Client: A valine on one of the target's helices lies where my antibody's heavy and light chains meet. The target is a response regulator receiver domain-containing protein from Reichenbachiella.

Its sequence is: MLRKALIVDDEDDIGLMVSRILTKEGLQAEHVNRIAAAKDKVQDGEYQAYLLDLNLPDGTGFDLIPLIRAQSPNARVIVISAHDGVYEMERVAQEKVHTFIKKPFTKSQIIEAIQGLEVQ

My starting Fv is: VH: QITLKESGPTLVKPTQTLTLTCTVSGFSITNVLIHWIRQPPGKALEWLGVILNPGNIGYNAAFMSRLTITKDNSKNQVVLTMNNMDPVDTATYYCARLPGAIIDEAYWGQGTLVTVSS VL: DIQMTQSPSSLSASVGDRVTITCKASQDVSNALAWYQQKPGKAPKLLIYDATSLATGVPDRFSGSGYGTDFTFTISSLQPEDIATYFCQQLYSMPVTFGQGTKLEIK

Predicted structure:
């Protein structure tokens, strides 16, 4: 039984890199590159962790969080973004994001963000 | 009444460690960004760092080898520790809450002048 | 880091004059731009947030405009109590950075 994670990032190289890190840590990782595709995955699947980029071609990754909470109230939301301004960090706190990771990131930041994640 | 107040030594010798405490009243610092910012005499403001919680701390790269910012939610306090002080670190040190997603205000402490000299 | 460059560095004007200060960001900061007034020995006072929004209790002779990289701060009719140094601040990306300031004097 693998913990499942959804990665939402429009940079395919980032999606691949994060997927490899998570797979090596024993997770099943899936990657999509836009909000519309992420919405389908949220509705159809059950993930223990969601790794969201904020700037996506079809809007902001913050818009996914209410949908995630409606489907999986206890799912871990992790934000990976180049933007760490005061507004973004306060939205992170407001939305109860588990971890904010600024790009560029290290492998250890990804590994730490998924520590203690429960198997479903 | 919202207040932030910086406290700690006003005179520090070169190579010593500075510890400043920001005491906040009027709002809970839990899940709130608190910034440390300094101003050398007659010069521009310099951002030192910010803390949301132990997993979300930002430091200015120019100072990060010497800085630690910690937070005690139960005391509503944020602490700045800066190692290996030098006379160029003489400045007024502020803690602040800046405008963002939650508030459209800024709250600054009155500042504390820290002089670094032998 | 995003650098904030203010112009002019100092300014002398008469009471009643229209005063304009500009701030240029080295990168796009959207509307995440604030303007502050600082008098000697005092902490900065917020005047404008989100580039254009007047902070609570600030007189409406103060205004801000701009988006992205080019920002303007205006005092429509200078008053004697407006003698201060004025700073822009970007909040778009950390580290938070400040303009070098514009010292405003009455001639």
């Amino acid at each position: 039984m693998l913990r499942k994670a959804l990665i939402v990032d429009d940079e395919d190289d980032i999606g691949l890199m994060v997927s490899r890190i998570l797979t090596k840590e024993g997770l099943q990782a899936e990657h999509v590159n836009r909000i519309a595709a992420a919405k389908d995955k949220v509705q159809d699947g059950e993930y223990q962790a969601y790794l969201l980029d904020l700037n996506l071609p079809d809007g902001t990754g913050f818009d996914l969080i209410p949908l995630i909470r409606a489907q999986s109230p206890n799912a871990r939301v992790i934000v990976i973004s180049a933007h760490d301004g005061v507004y973004e960090m306060e939205r992170v706190a407001q939305e109860k994001v588990h971890t904010f990771i600024k790009k560029p990131f290290t492998k250890s930041q990804i590994i730490e963000a998924i520590q203690g994640l429960e198997v479903q | 009444q919202i207040t932030l107040k910086e406290s700690g030594p006003t005179l520090v010798k070169p190579t010593q460690t500075l510890t400043l405490t920001c005491t906040v009243s009027g709002f809970s610092i839990t899940n709130v960004l608190i910034h440390w910012i300094r101003q050398p005499p007659g010069k521009a403001l310099e951002w030192l760092g910010v803390i949301l919680n132990p997993g979300n701390i930002g430091y200015n790269a120019a100072f990060m080898s010497r800085l630690t910012i910690t937070k005690d939610n139960s005391k509503n306090q944020v602490v700045l520790t800066m190692n290996n002080m030098d006379p160029v670190d003489t400045a007024t040190y502020y803690c602040a809450r800046l405008p963002g997603a939650i508030i459209d205000e800024a709250y600054w402490g009155q500042g504390t002048l820290v002089t670094v000299s032998s | 880091d995003i650098q904030m460059t203010q112009s002019p560095s100092s300014l002398s004007a008469s009471v009643g004059d229209r005063v304009t200060i500009t701030c240029k960001a080295s990168q796009d900061v959207s509307n995440a731009l604030a303007w502050y007034q600082q008098k000697p020995g005092k902490a900065p006072k917020l005047l404008i947030y989100d580039a254009t929004s007047l902070a609570t209790g600030v007189p409406d002779r103060f205004s801000g405009s701009g988006y992205g990289t080019d920002f303007t701060f205006t005092i429509s009719s200078l008053q004697p109590e407006d003698i201060a140094t004025y700073f822009c601040q970007q909040l778009y990306s950390m580290p938070v950075t400040f303009g070098q300031g514009t010292k405003l004097e009455i001639k």

Consultant: That is Val86, which rests against H:His35 and L:Leu91. H: and L: mark the antibody's heavy and light chains, each numbered sequentially, and target residues have no prefix. All structures and binding effects here are computed and would need confirming by experiment.

Client: What's the verdict on H:Leu33→His?

Consultant: Unfavourable, with weaker predicted binding. In the parent, meaning the best design so far, this CDR-H1 leucine lies against Met89 and Glu90. Histidine is more polar and probably a poorer partner for methionine, but the variant's placement is too uncertain to describe its contacts.

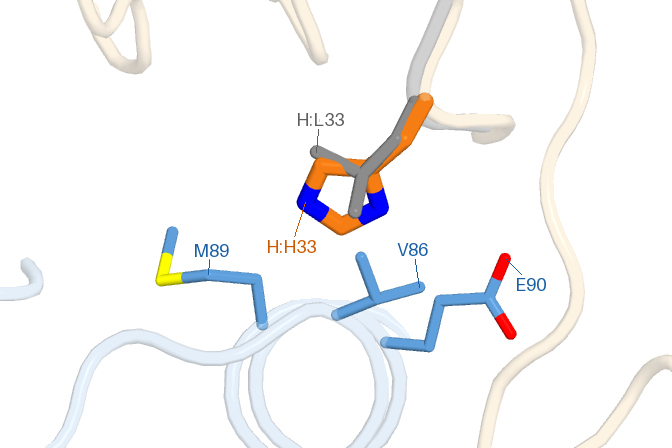
H:Leu33→His near Val86, Met89 and Glu90, with the variant laid onto the parent's pose, the old side chain gray, the new one orange and target residues blue. These views use one predicted model apiece and draw its polar contacts as dashes; the discussion ignores those that don't recur across predictions.

Client: Does L:Leu91→Asp improve binding to the target?

Consultant: No, it is predicted to make binding worse. This CDR-L3 leucine nestles against Val86, and their backbones share a hydrogen bond. The aspartate variant has no reliable pose, though a charge beside a hydrophobic valine is plausibly costly.

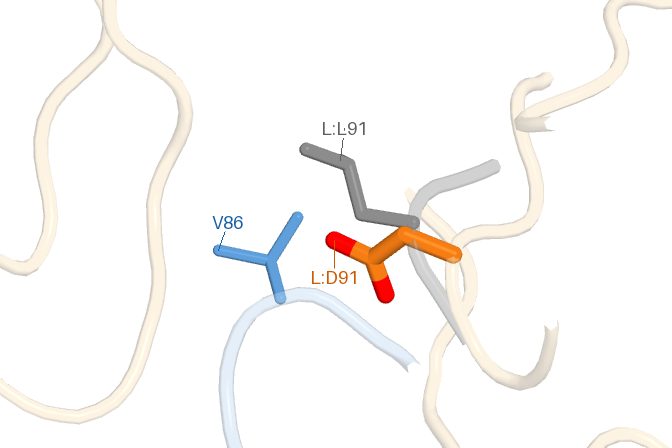
L:Leu91→Asp beside the target's Val86.

Client: Does L:Ala32→Glu cost us anything in binding?

Consultant: No, it gains predicted binding, and this variant becomes the parent. The alanine, in CDR-L1, has no consistent contact with the target. The glutamate sits near Glu88, where like charges would ordinarily repel, so the contacts don't explain the gain.

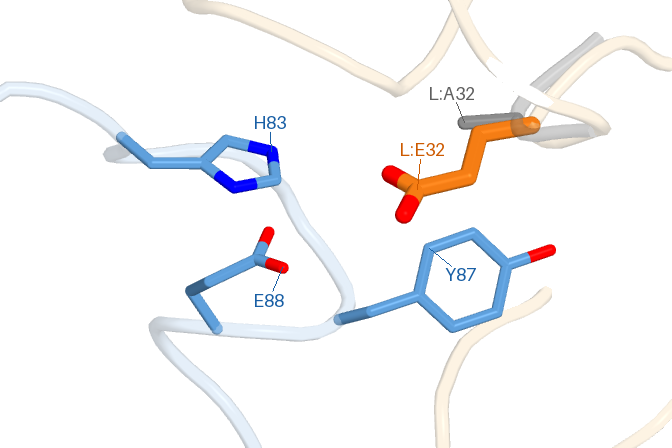
L:Ala32→Glu with the target's His83, Tyr87 and Glu88.

Client: Does the H:Ile102→His variant hold on to the target more tightly?

Consultant: Seemingly not; its modelled grip stays similar, so the parent stands. The CDR-H3 isoleucine leans on Glu90 and Gln94, and its backbone hydrogen-bonds to Glu90. Histidine only grazes Gln94, and neighbouring H:Ala101 loses contacts too. Gains elsewhere may compensate: H:Asn56 bonds to the Phe100 backbone, and L:Met94 meets Met89.

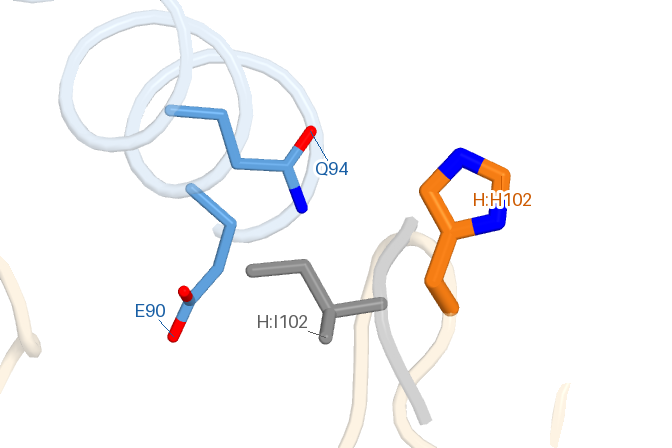
H:Ile102→His with the target's Glu90 and Gln94.

Client: What's the verdict on L:Leu91→Tyr?

Consultant: Strongly unfavourable, with far weaker computed binding. The substitution removes the leucine that fits against Val86, and the tyrosine cannot be placed with confidence. Since both a small charged residue and a large aromatic one do worse, I infer that this spot favours leucine's size as well as its hydrophobicity.

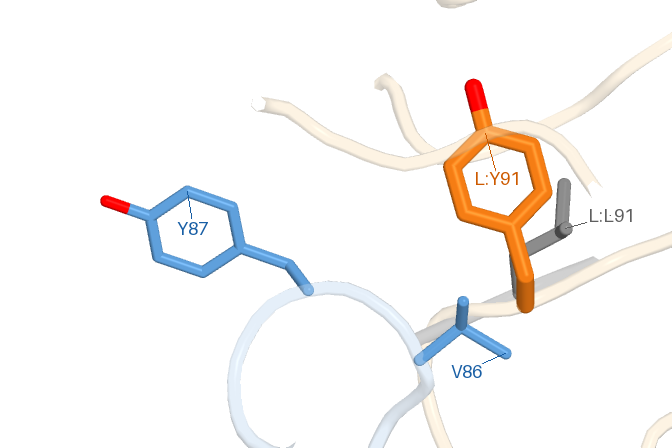
L:Leu91→Tyr with the target's Val86 and Tyr87.

Client: Does H:Gly58→Arg improve binding?

Consultant: Yes, the prediction improves, and the arginine is carried forward. Glycine at this CDR-H2 position makes no lasting contact. Arginine's long, positive side chain forms a salt bridge with Asp84, and the residue also hydrogen-bonds to the backbone of Phe100, in a target strand. Nearby, H:Asn56 gains bonds to the His98 and Phe100 backbones. L:Ser93 and L:Met94 give up hydrogen bonds to Asp84, apparently a worthwhile exchange.

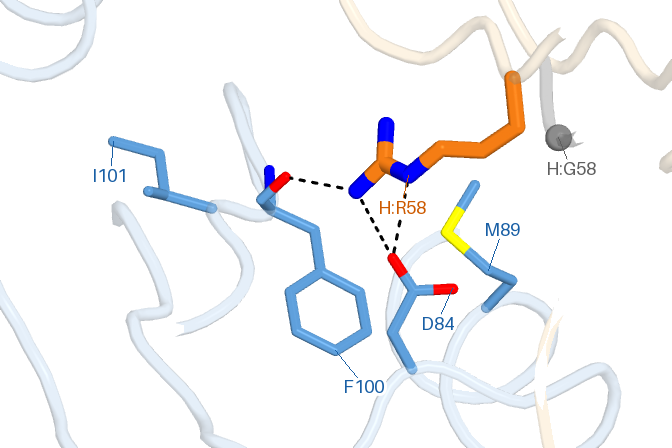
H:Gly58→Arg with the target's Asp84, Met89, Phe100 and Ile101.

Client: Does L:Met94→Ala cost us anything?

Consultant: Yes, a great deal of predicted binding is lost. This CDR-L3 methionine lies across Val86 and Met89 while its backbone bonds to that of Asp84. The variant's pose is uncertain, but alanine's methyl group is probably too short to cover that hydrophobic patch.

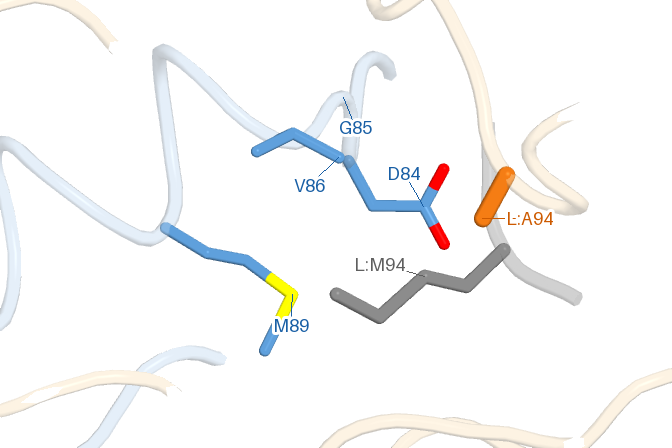
L:Met94→Ala with the target's Asp84, Gly85, Val86 and Met89.

Client: Does the H:Gly55→Asn variant hold on more tightly?

Consultant: Seemingly yes, and by a large computed margin, so it becomes the parent. The CDR-H2 glycine only brushes His98 and Thr99, whereas asparagine settles against His98. Adding a side chain may fill a gap there, although that is a modest change in contacts for so large a gain.

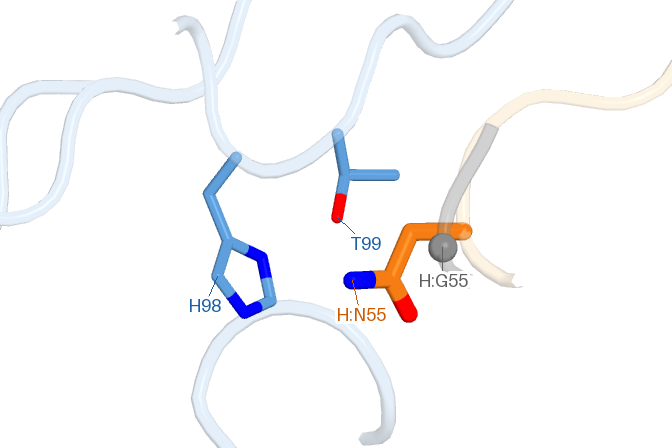
H:Gly55→Asn with the target's His98 and Thr99.

Client: What's the verdict on H:Pro99→Leu?

Consultant: Neutral. Predicted binding is essentially unchanged, and proline stays. In CDR-H3, it skims Val86 and Glu90, while leucine skims Val86 and Tyr87. Some packing appears elsewhere, with H:His35 against Val86 and both H:Val50 and H:Arg58 against Met89, but it brings no clear advantage. Perhaps neither side chain engages the target enough to matter.

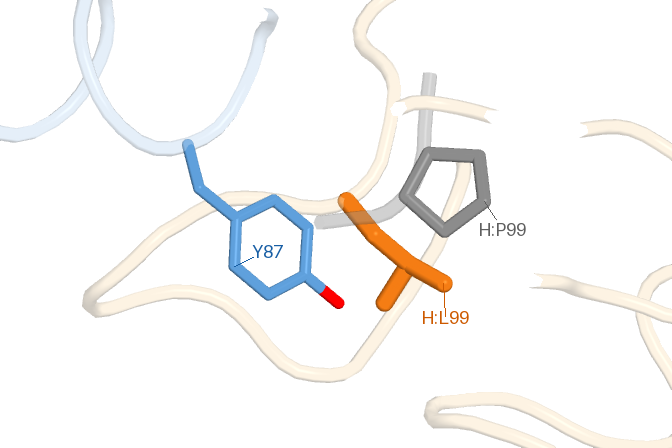
H:Pro99→Leu with the target's Tyr87.

Client: Does H:Arg58→Asp improve binding to the target?

Consultant: No, it is expected to make binding much worse. Arginine's packing and salt bridge with Asp84 disappear, along with its bond to the Phe100 backbone. The aspartate instead puts a negative charge close to Asp84, probably turning attraction into repulsion. CDR-L3 picks up hydrogen bonds to Asp84 and Gly85, but these don't make up the difference.

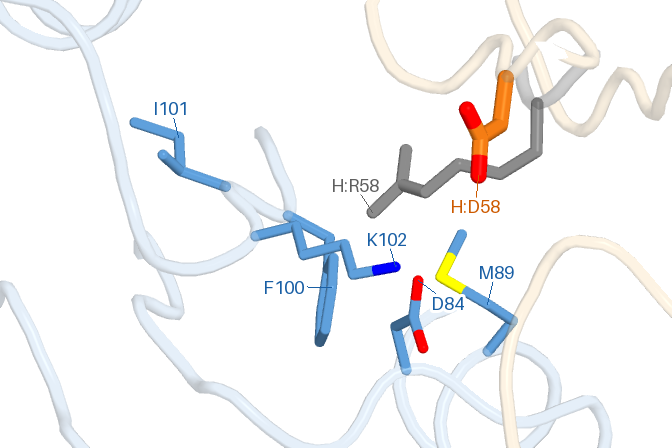
H:Arg58→Asp with the target's Asp84, Met89, Phe100, Ile101 and Lys102.

Client: Does H:Asn55→His cost us anything in binding?

Consultant: No cost; modelled binding holds, though the parent keeps its asparagine. Histidine rests on His98 just as asparagine does. Taken with the glycine result, this suggests that reaching His98 matters more than which of these side chains does it.

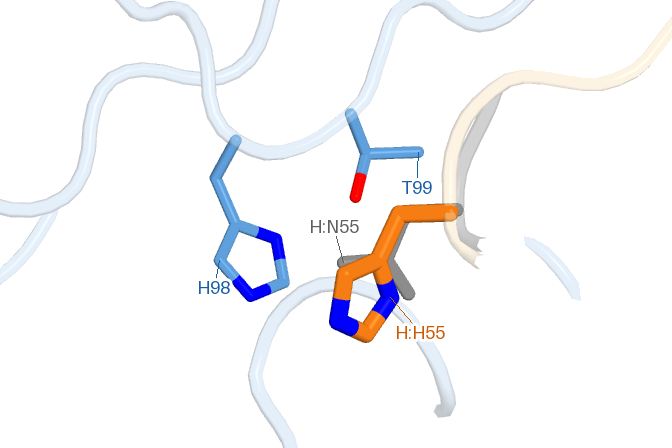
H:Asn55→His with the target's His98 and Thr99.

Client: Does the H:Ile103→Lys variant hold the target more tightly?

Consultant: Seemingly not; its predicted grip loosens sharply. The CDR-H3 isoleucine hardly reaches Glu90, while lysine lies against Tyr87. Meanwhile, H:Ala101 loses its packing on Tyr87, and H:Ile102 its packing on Glu90. New contacts form, including a salt bridge from H:Arg97 to Glu90, so the contacts alone don't settle the cause. The isoleucine may help shape the loop so that its neighbours meet the target.

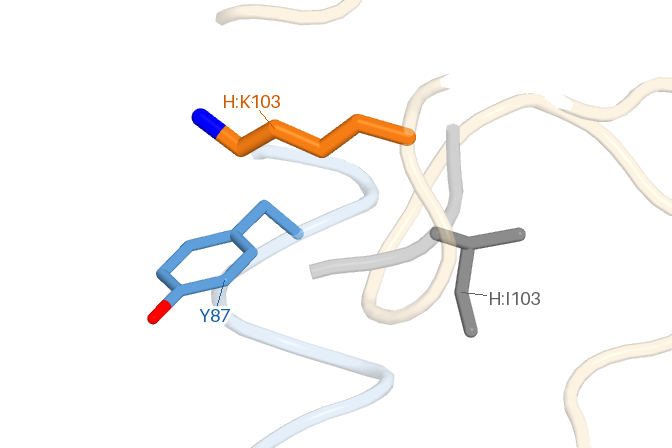
H:Ile103→Lys near the target's Tyr87, with the parent laid onto the variant's pose.

Client: What's the verdict on H:Ile102→Leu?

Consultant: Neutral, with computed binding about the same, so isoleucine stays. In this parent it sits against Glu90; leucine meets Gln94 instead, and H:His35 gains contact with Val86. As the histidine trial is also neutral, this position seems fairly tolerant.

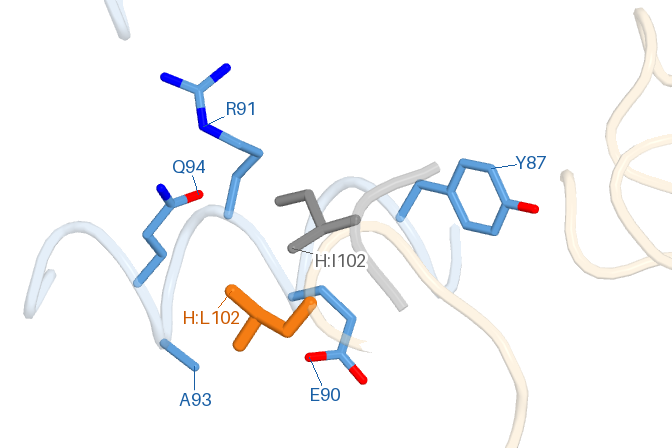
H:Ile102→Leu with the target's Tyr87, Glu90, Arg91, Ala93 and Gln94.

Client: Does H:Arg58→Tyr improve binding?

Consultant: No, predicted binding is far worse. Tyrosine keeps the hydrogen bond to the Phe100 backbone and lies against Met89 and Phe100, but it cannot form the salt bridge with Asp84. Glycine, aspartate and tyrosine all trail arginine, which points to the positive charge as the likely advantage.

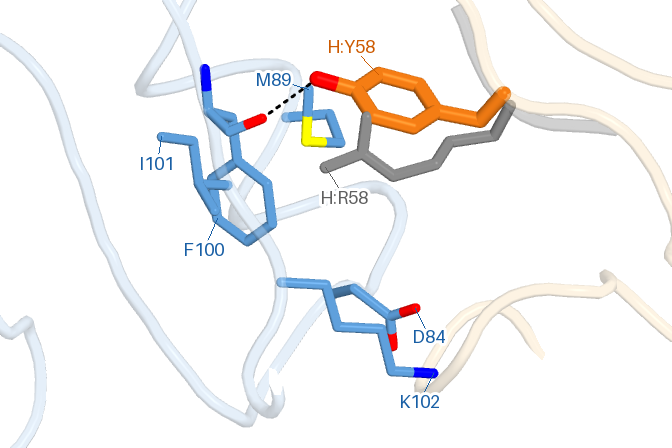
H:Arg58→Tyr with the target's Asp84, Met89, Phe100, Ile101 and Lys102.

Client: Which design ranks highest overall?

Consultant: The one carrying H:Gly55→Asn/H:Gly58→Arg/L:Ala32→Glu. Its predicted binding is far better than that of the starting Fv, and its interface is modelled with confidence.

Its sequence is: VH: QITLKESGPTLVKPTQTLTLTCTVSGFSITNVLIHWIRQPPGKALEWLGVILNPNNIRYNAAFMSRLTITKDNSKNQVVLTMNNMDPVDTATYYCARLPGAIIDEAYWGQGTLVTVSS VL: DIQMTQSPSSLSASVGDRVTITCKASQDVSNELAWYQQKPGKAPKLLIYDATSLATGVPDRFSGSGYGTDFTFTISSLQPEDIATYFCQQLYSMPVTFGQGTKLEIK

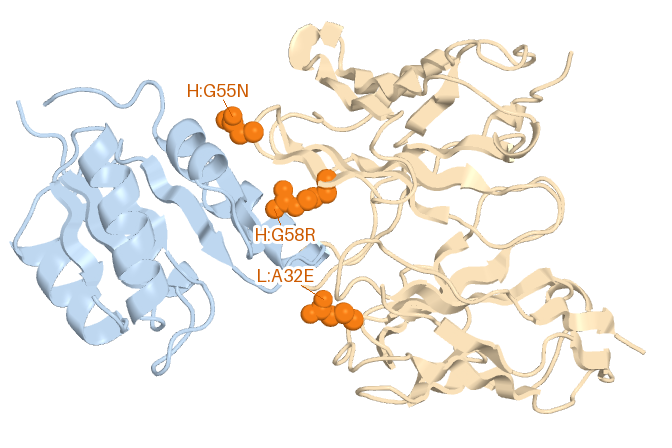
The whole final complex, with the target pale blue, the binder pale orange and side chains that differ from the start as orange spheres.

Client: So what does this target want from a binder?

Consultant: The predictions favour hydrophobic side chains of the right size over Val86 and Met89: leucine at H:33 and L:91, and methionine at L:94. The light-chain pair also make backbone hydrogen bonds with Val86 and Asp84. In CDR-H2, they favour arginine at H:58 to pair with Asp84, and a side chain such as asparagine or histidine at H:55 to reach His98, while H:Asn56 bonds to the target's backbone. Glutamate is preferred to alanine at L:32, for reasons the contacts leave open.

There appears to be room for variation at H:102, and for leucine at H:99. The predictions argue against histidine at H:33, an acidic or bulky aromatic residue at L:91, and trimming L:94 to alanine. They also disfavour giving up the positive charge at H:58, or putting lysine at H:103, even though the isoleucine there scarcely meets the target.